Designing a minibinder against phosphopantetheine--protein transferase

The target is phosphopantetheine--protein transferase from Eubacteriales.

Target sequence: MKIYAVKIYPIDEQLFAQLLLCISDDEQERIKKFKKYDDALRGLTSKVLLRYIVSHLLEIQNNSICFGKNEYGKPYLMGVNDFHFNLSHSGDWVVCAVDSLPIGIDVERIHDVDLNLSKRFFAKEEHNYLESLDGYKRMEAFFELWTLKESYIKADGRGLAIPLNSFSFSFDEGNIQFKASDSSEKYYFKQYDIDPSYKLSVCARNTDFPEVITFLAFDELASLAKKYL

Starting binder: MTLRERGYTPFIYFEGRKPKNELYDRQGEEVPLRPSSEEELERWADQLLEIIEDGEALYNSFSDEDLPDDELREVIVDFLRTGQ

A model of the two together, with the target as the first chain:
């Protein structure tokens, strides 16, 4: 299991155009449809990061990389059965997890949230836990739960076809406890502290979570992409 | 009074590969929003898109990419026409 993280920052038009050439024509067309620069940059960086990881780990040419989507929209690498990945981005962060079995990753910037969201969508015990908190601790706890839930539904591959209130997380002495009424698979969870303003959760079927995330500087990723993609 | 001033929160998610929109009020109750004209529909679609772009909406992060604005607006327009 490997986990990669990139902190992005604004780049000039020349570098942006060079990175566009590292992704497929269809992917370039989608990136060009974004009106906001930050959205386009996150999307571009996500695709470049994924193509670098796949080409580097599997030793295949970038132009041979083909992606499909399952019936729920989860992207997968075509023609390779023992390579699973998942991407997430929020604010300045782009993250990717890879494993031999299905994996999910979610990163979210901590921000103010309406507790009606947890009342509506989370398990009752999770909402009650959030109600017992206030201020910044409540916001932190919300995104701890949100990123765990997202990481689970993304690892499963069905996404929000799984009701978010049909499973629950709790914390016992810093340990993540997962409870689902009808779970047929065993899932394992780890959270990483990449940035004090963000929460990041990983859900996997293997237990070999890295102790340390592989951080790539954005200029390092860009250099590797231009060299190898 | 704008939809933001009414406290409406859109939620964009995927059912299979089909994008969906749900709309919630300040009490967290699902709201069937029904425009009375095409002009009102277009105005409300722009307002809901603005709420989402400001990060005030729930969004399914399943994909490593957001929907481009035109595609996202189509999801909102379909919701306003059909309530789904």
């Amino acid at each position: 299991m490997k986990i990669y993280a990139v902190k992005i920052y604004p780049i000039d038009e020349q570098l942006f155009a060079q990175l566009l050439l590292c992704i497929s024509d269809d992917e370039q067309e989608r990136i060009k449809k974004f009106k906001k620069y930050d959205d386009a940059l996150r999307g571009l960086t996500s695709k470049v990061l994924l193509r670098y990881i796949v080409s580097h780990l599997l030793e295949i040419q970038n132009n041979s990389i083909c992606f499909g989507k399952n019936e729920y929209g989860k992207p997968y690498l075509m023609g390779v059965n023992d390579f699973h990945f998942n991407l997430s981005h929020s604010g300045d962060w782009v993250v990717c997890a890879v494993d031999s079995l299905p994996i999910g990753i979610d990163v979210e910037r901590i921000h103010d949230v309406d507790l009606n969201l947890s009342k509506r969508f989370f398990a009752k015990e999770e909402h009650n836990y959030l109600e017992s908190l206030d201020g910044y601790k409540r916001m932190e706890a919300f995104f701890e739960l949100w990123t765990l839930k997202e990481s689970y539904i993304k690892a499963d591959g069905r996404g929000l076809a799984i009701p978010l209130n049909s499973f629950s997380f709790s914390f016992d002495e810093g340990n993540i406890q997962f409870k689902a009424s009808d779970s047929s698979e065993k899932y394992y969870f780890k959270q990483y502290d990449i940035d004090p303003s963000y929460k990041l959760s990983v859900c996997a079927r293997n237990t070999d979570f890295p102790e340390v995330i592989t951080f790539l500087a954005f200029d390092e990723l860009a250099s590797l992409a231009k060299k190898y993609l | 009074m704008t939809l933001r001033e009414r406290g409406y929160t859109p939620f964009i998610y995927f059912e299979g590969r089909k994008p969906k929109n749900e709309l919630y009020d300040r009490q967290g109750e699902e709201v069937p929003l029904r425009p009375s004209s095409e002009e009102e529909l277009e105005r409300w679609a722009d307002q809901l898109l603005e709420i989402i772009e400001d990060g005030e909406a729930l969004y399914n992060s399943f994909s490593d990419e957001d929907l481009p604005d035109d595609e996202l607006r189509e999801v909102i327009v379909d919701f306003l026409r059909t309530g789904q």

All structures and binding effects here are computed rather than measured, and could be mistaken.

Following F62M, S63D and D66P, how does the binder compare with the starting design? It is predicted to bind better. Met62 covers much the same target surface as Phe62, around Lys74 and Gly157. Asp63 forms a salt bridge with target Lys69, where serine had no steady contact. Pro66 rests against target Phe34 and His89 and removes a negative charge near target Asp39. Any of these could help, and the mutant becomes the working design.

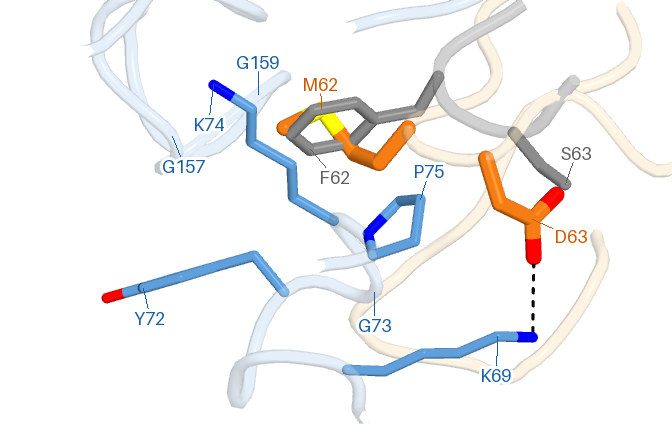
F62M and S63D near target Lys69, Lys74 and Pro75, with old side chains gray, new ones orange and target residues blue. Throughout, dashed lines are the polar contacts of just the one model drawn; some don't hold up in repeat predictions, and the text doesn't count them.

Is M62S expected to keep, gain or lose binding? It is likely to lose some. Serine hydrogen-bonds to the backbone of target Lys74 but gives up methionine's packing against Tyr72, Gly73, Lys154, Gly157 and Gly159. This surface seems to need a larger nonpolar side chain, so Met62 stays.

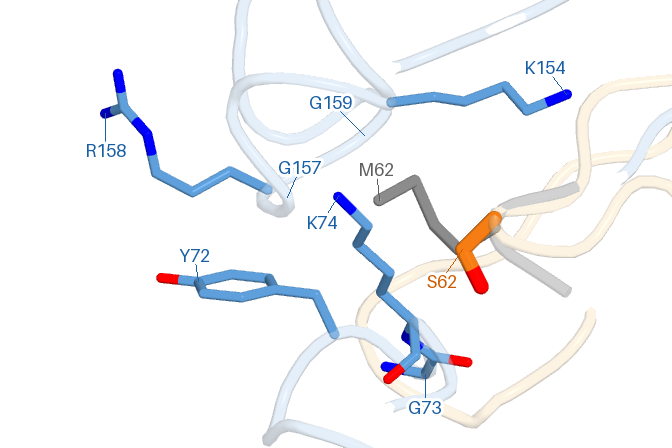
M62S among target Tyr72, Lys74, Lys154 and Gly157.

True or false: R26N, E53Q and D63S together would outperform the working design? False, the mutant is predicted to do far worse. The binder loses its salt bridges to target Lys36 and Lys69, and Asn26 only grazes target Asn116, to which Arg26's backbone was hydrogen-bonded. The blame cannot be divided among these losses.

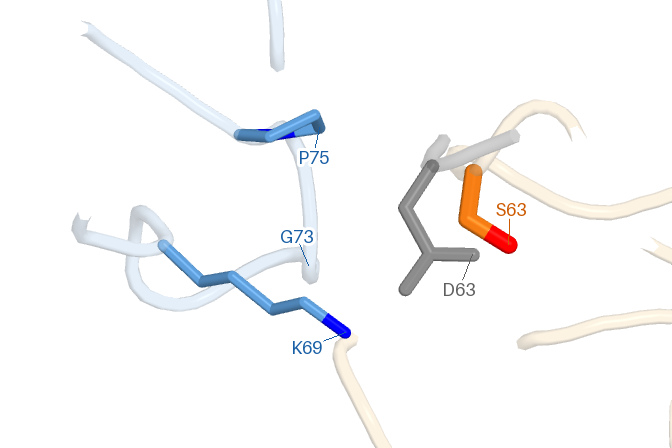
D63S beside target Lys69, Gly73 and Pro75.

Should the mutant with Y24K, R26K and D64N be considered a downgrade? Yes, a large predicted one, with no reliable placement on the target. In the working design, Tyr24 lies against target Leu117, Arg120 and Phe121, while Asp64 hydrogen-bonds to the backbone of target Ser88 and His89. Lysine beside Arg120 may be unwelcome, but without a trustworthy structure that is a guess.

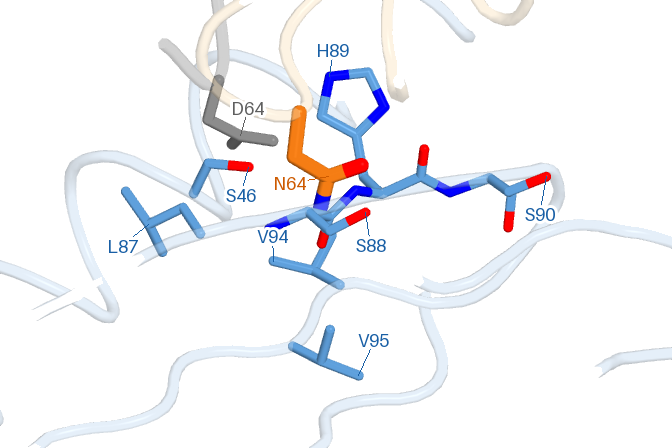
D64N, overlaid on the earlier design's pose, near target Leu87, Ser88 and His89.

Would E53A make the binder better? Probably not; predicted binding looks unchanged, and Glu53 stays. Alanine gives up the salt bridge to target Lys36, so that pairing appears dispensable. This also suggests that the earlier mutant containing E53Q suffered mainly from its other changes.

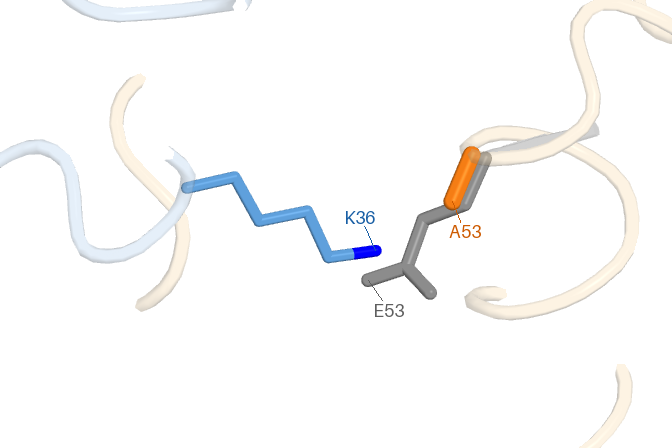
E53A beside target Lys36.

Would E22G, E56L and L67I be a gain or a loss for binding? A loss, in the prediction. These positions hardly touch the target before or after. Elsewhere, though, binder Phe11 loses target Trp146, and Tyr24 loses target Leu117 and its hydrogen bond to Arg120. The effect may be indirect, perhaps through glycine loosening the strand that carries Tyr24.

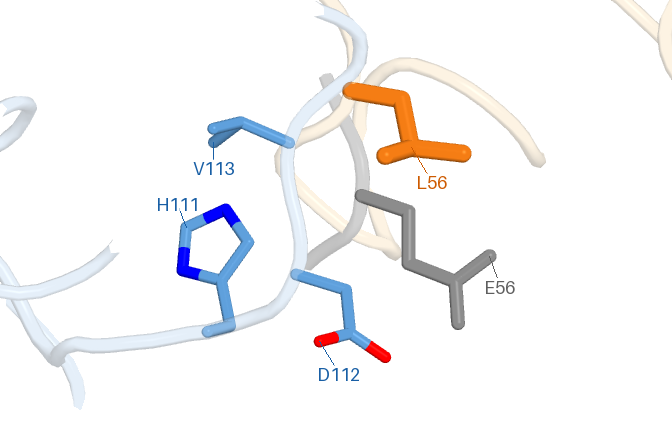
E56L near target His111, Asp112 and Val113.

Following N60S, how does the binder compare with the working design? It is predicted to bind better, and Ser60 is carried forward. Serine keeps asparagine's hydrogen bond to target Glu150 and its contact with Leu160, without packing against Glu150. A smaller polar group may fit more comfortably, although the contacts show no obvious gain and binder Tyr24 even loses its hydrogen bond to target Arg120.

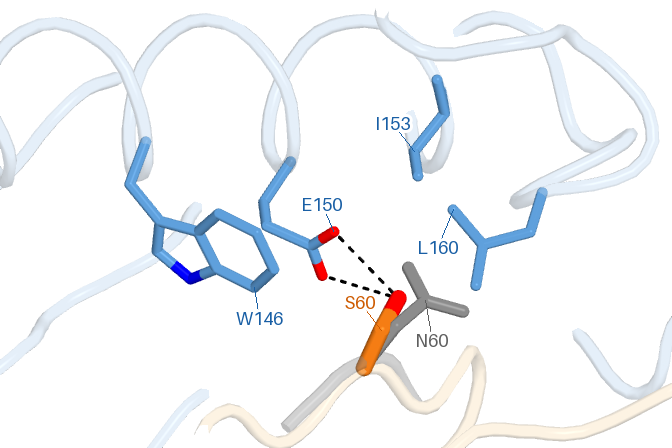
N60S among target Trp146, Glu150, Ile153 and Leu160.

Is the mutant with F11I, Y24L and E71W expected to keep, gain or lose binding? It is likely to lose a great deal. Ile11 touches target Leu117 and Phe121 but no longer Trp146, and Leu24 retains only target Arg120. Trp71 forfeits salt bridges to target Arg30 and Lys33. Both the lost aromatic rings and the lost charge are plausible causes.

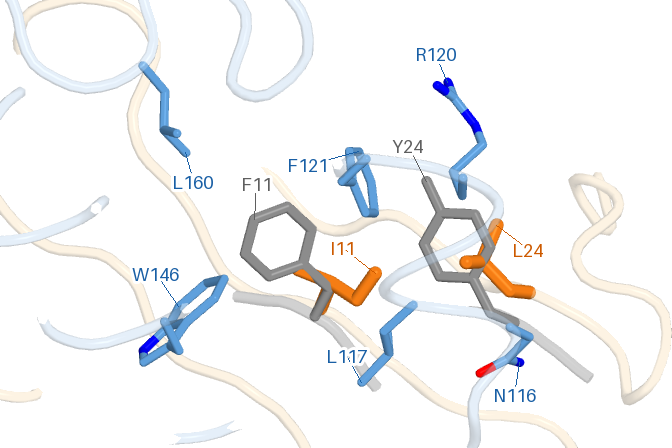
Y24L and F11I against target Leu117, Arg120, Phe121 and Trp146.

True or false: E53R, L58G and L67Y together would outperform the working design? False, the prediction is far worse and yields no dependable binding position. Leu58 normally sits against target Leu117, Phe121, Phe142 and Trp146, a hydrophobic patch that glycine cannot fill. Arg53 would also put a positive charge near target Lys36. Either could contribute, and Tyr67 is not ruled out.

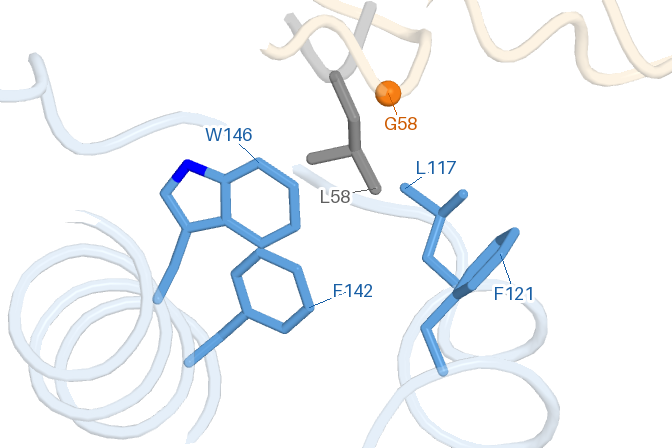
L58G facing target Leu117, Phe121, Phe142 and Trp146.

Should D64Q be considered a downgrade? Yes, a large one in the model. Glutamine keeps the contact with target Leu87 and its own backbone's hydrogen bond to His89. It loses aspartate's packing on Ser88 and His89 and the hydrogen bond to His89's backbone. A short, negatively charged side chain seems better suited to that backbone than a longer neutral one.

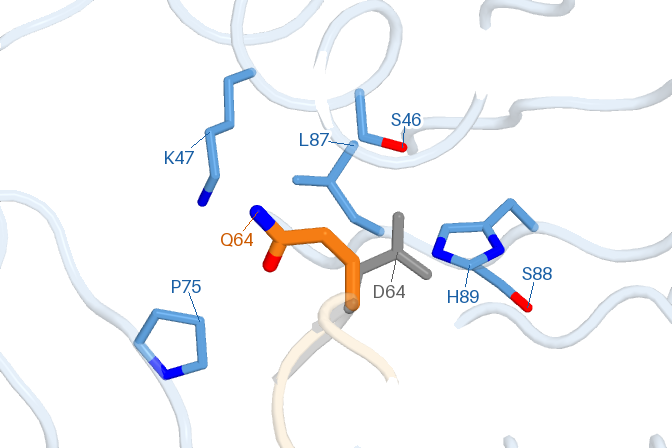
D64Q beside target Leu87, Ser88 and His89.

Would E65D make the binder better? Probably not; its predicted binding is about the same. Aspartate preserves the salt bridges to target Arg30 and Lys47 and also packs against Arg30. Either acid apparently serves, and the working design is unchanged.

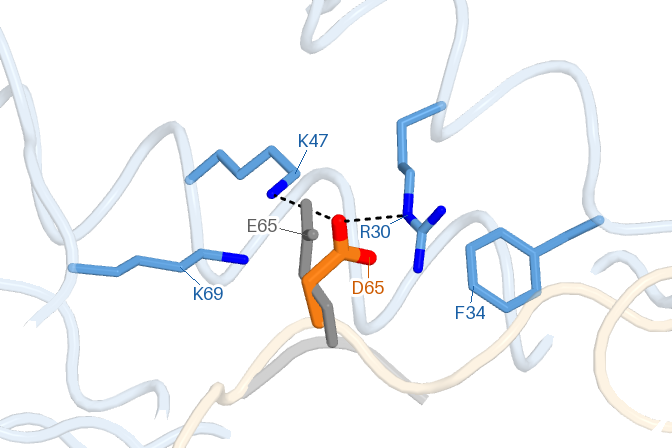
E65D near target Arg30, Phe34 and Lys47.

Would E56T, D64T and P68Y be a gain or a loss? A predicted loss. Thr56 remains peripheral, while Thr64 drops the same target contacts that glutamine did. Tyr68 adds a hydrogen bond to the backbone of target Arg30, but binder Glu71 loses its salt bridges to Arg30 and Lys33. The result fits a preference for Asp64 without isolating it.

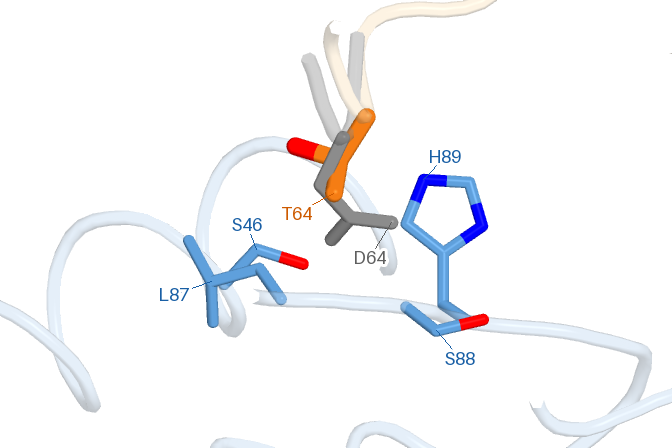
D64T near target Ser46, Leu87, Ser88 and His89.

Following R26K, G55W and P68E, how does the binder compare? It is predicted to bind worse. Lys26 and Trp55 keep their backbone hydrogen bonds to target Asn116 and His111, respectively, but Lys26 no longer reaches Asp114. Glu68 loses proline's packing on target Arg30 and forms no salt bridge, while binder Glu71 loses its pairing with target Lys33. Adding an acid near basic residues is apparently not enough.

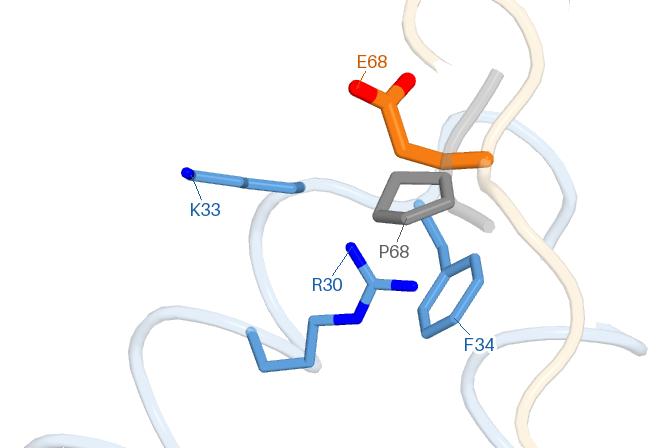
P68E beside target Arg30, Lys33 and Phe34.

Is Y13F expected to keep, gain or lose binding? It is likely to lose heavily. Tyr13 rests on target Leu160, and phenylalanine also reaches Phe121, Trp146 and Leu164. Meanwhile, binder Phe11 loses target Trp146, and Thr9 and Tyr24 lose target Leu117. Removing the hydroxyl may let the ring shift and displace its neighbors, though the contacts don't fully explain so large a drop.

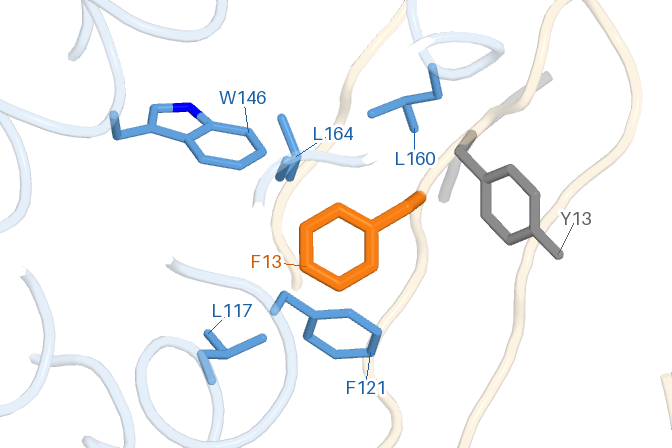
Y13F among target Phe121, Trp146, Leu160 and Leu164.

True or false: Y13T, E53R and E65V together would outperform the working design? False, the mutant is expected to fall far short. Thr13 still touches target Leu160, but Arg53 loses the salt bridge to target Lys36. Val65 packs on target Phe34 and Lys47 at the cost of salt bridges to Arg30 and Lys47. Since Glu53 seemed dispensable, suspicion falls on the lost tyrosine, the lost acid at 65 or the added positive charge.

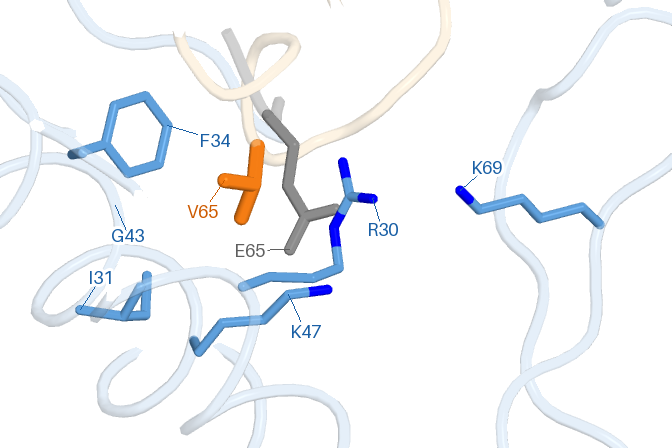
E65V near target Arg30, Phe34 and Lys47.

Should the mutant with N21F, P32A and E65D be considered a downgrade? No, it is a predicted upgrade and becomes the working design. Asp65 again pairs with target Arg30 and Lys47, and binder Pro66 gains a backbone hydrogen bond to Arg30. E65D alone was neutral, which points to a role for N21F or P32A. Neither position steadily touches the target before or after, so the contacts leave their role unexplained.

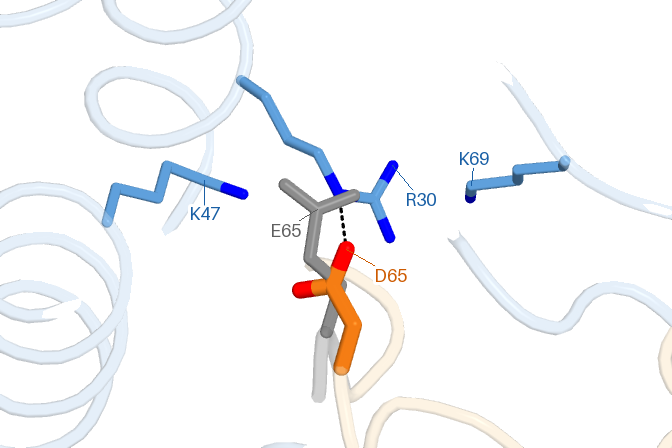
E65D with target Arg30, Lys47 and Lys69.

Would T9V, G16S and E71S make the binder better? Probably not; the prediction looks worse. Val9 keeps threonine's contact with target Leu117, and position 16 stays at the fringe. Ser71 gives up the salt bridges to target Arg30 and Lys33, a plausible cause, although binder residues 62 to 64 also lose some contacts.

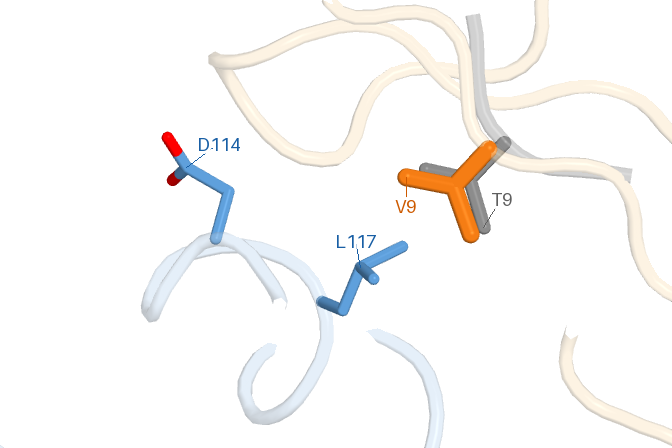
T9V beside target Asp114 and Leu117.

Would E53K, G55K and Y59R be a gain or a loss? A large predicted loss. Lys53 finds a salt bridge with target Asp39 but sits near the like charge of Lys36. Lys55 loses the backbone hydrogen bond to target His111, and binder Asp54 loses its own to target Arg109. Arg59, like the tyrosine before it, makes only glancing contact. The added positive charge may unsettle this stretch.

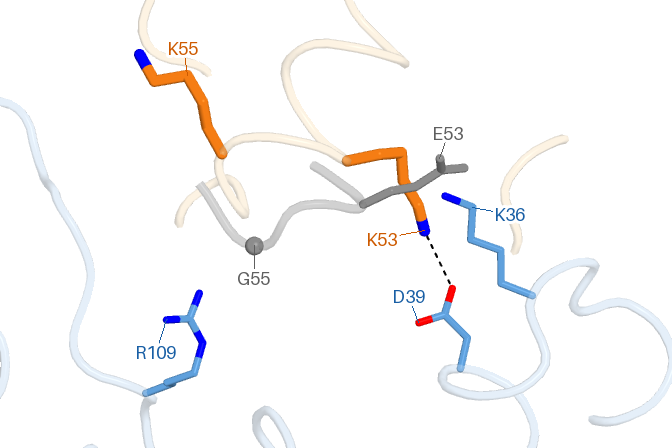
E53K and G55K near target Lys36, Asp39 and Arg109.

The best design overall carries N21F, P32A, N60S, F62M, S63D, E65D and D66P. It is predicted to bind far better than the start, with a confidently modelled interface.

Final binder: MTLRERGYTPFIYFEGRKPKFELYDRQGEEVALRPSSEEELERWADQLLEIIEDGEALYSSMDDDPLPDDELREVIVDFLRTGQ

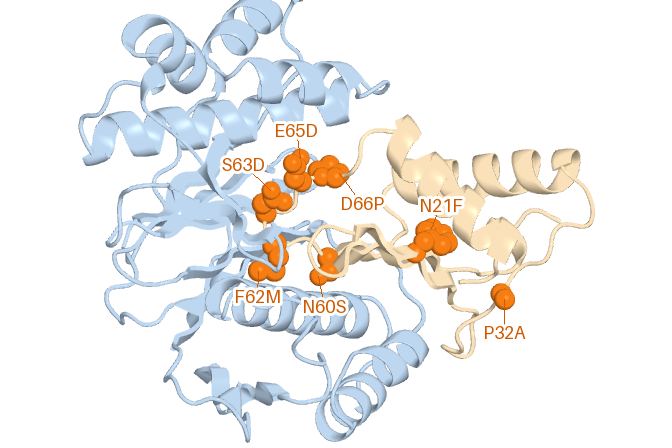
The final complex, with the target pale blue, the binder pale orange and side chains that differ from the start as orange spheres.

The predictions favor covering the target's hydrophobic patch around Leu117, Phe121, Trp146 and Leu160 with binder Phe11, Tyr13, Tyr24 and Leu58. They also favor a small polar Ser60 at target Glu150, a sizable nonpolar Met62 near target Lys74 and Gly157, and Asp64 against target Ser88 and His89. Single changes support the choices at 13, 60, 62 and 64, while the other three rest on combined mutants.

The target's basic residues appear to want acids: binder Asp63 for Lys69, Asp or Glu at 65 for Arg30 and Lys47, and Glu71 for Arg30 and Lys33. Binder Pro66 and Pro68 supply packing on target Phe34, while the acid at 53 seems optional. The predictions argue against shrinking Met62 to serine, replacing Asp64 or removing Tyr13's hydroxyl and, less directly, against trimming the other hydrophobic side chains or adding positive charge around position 53.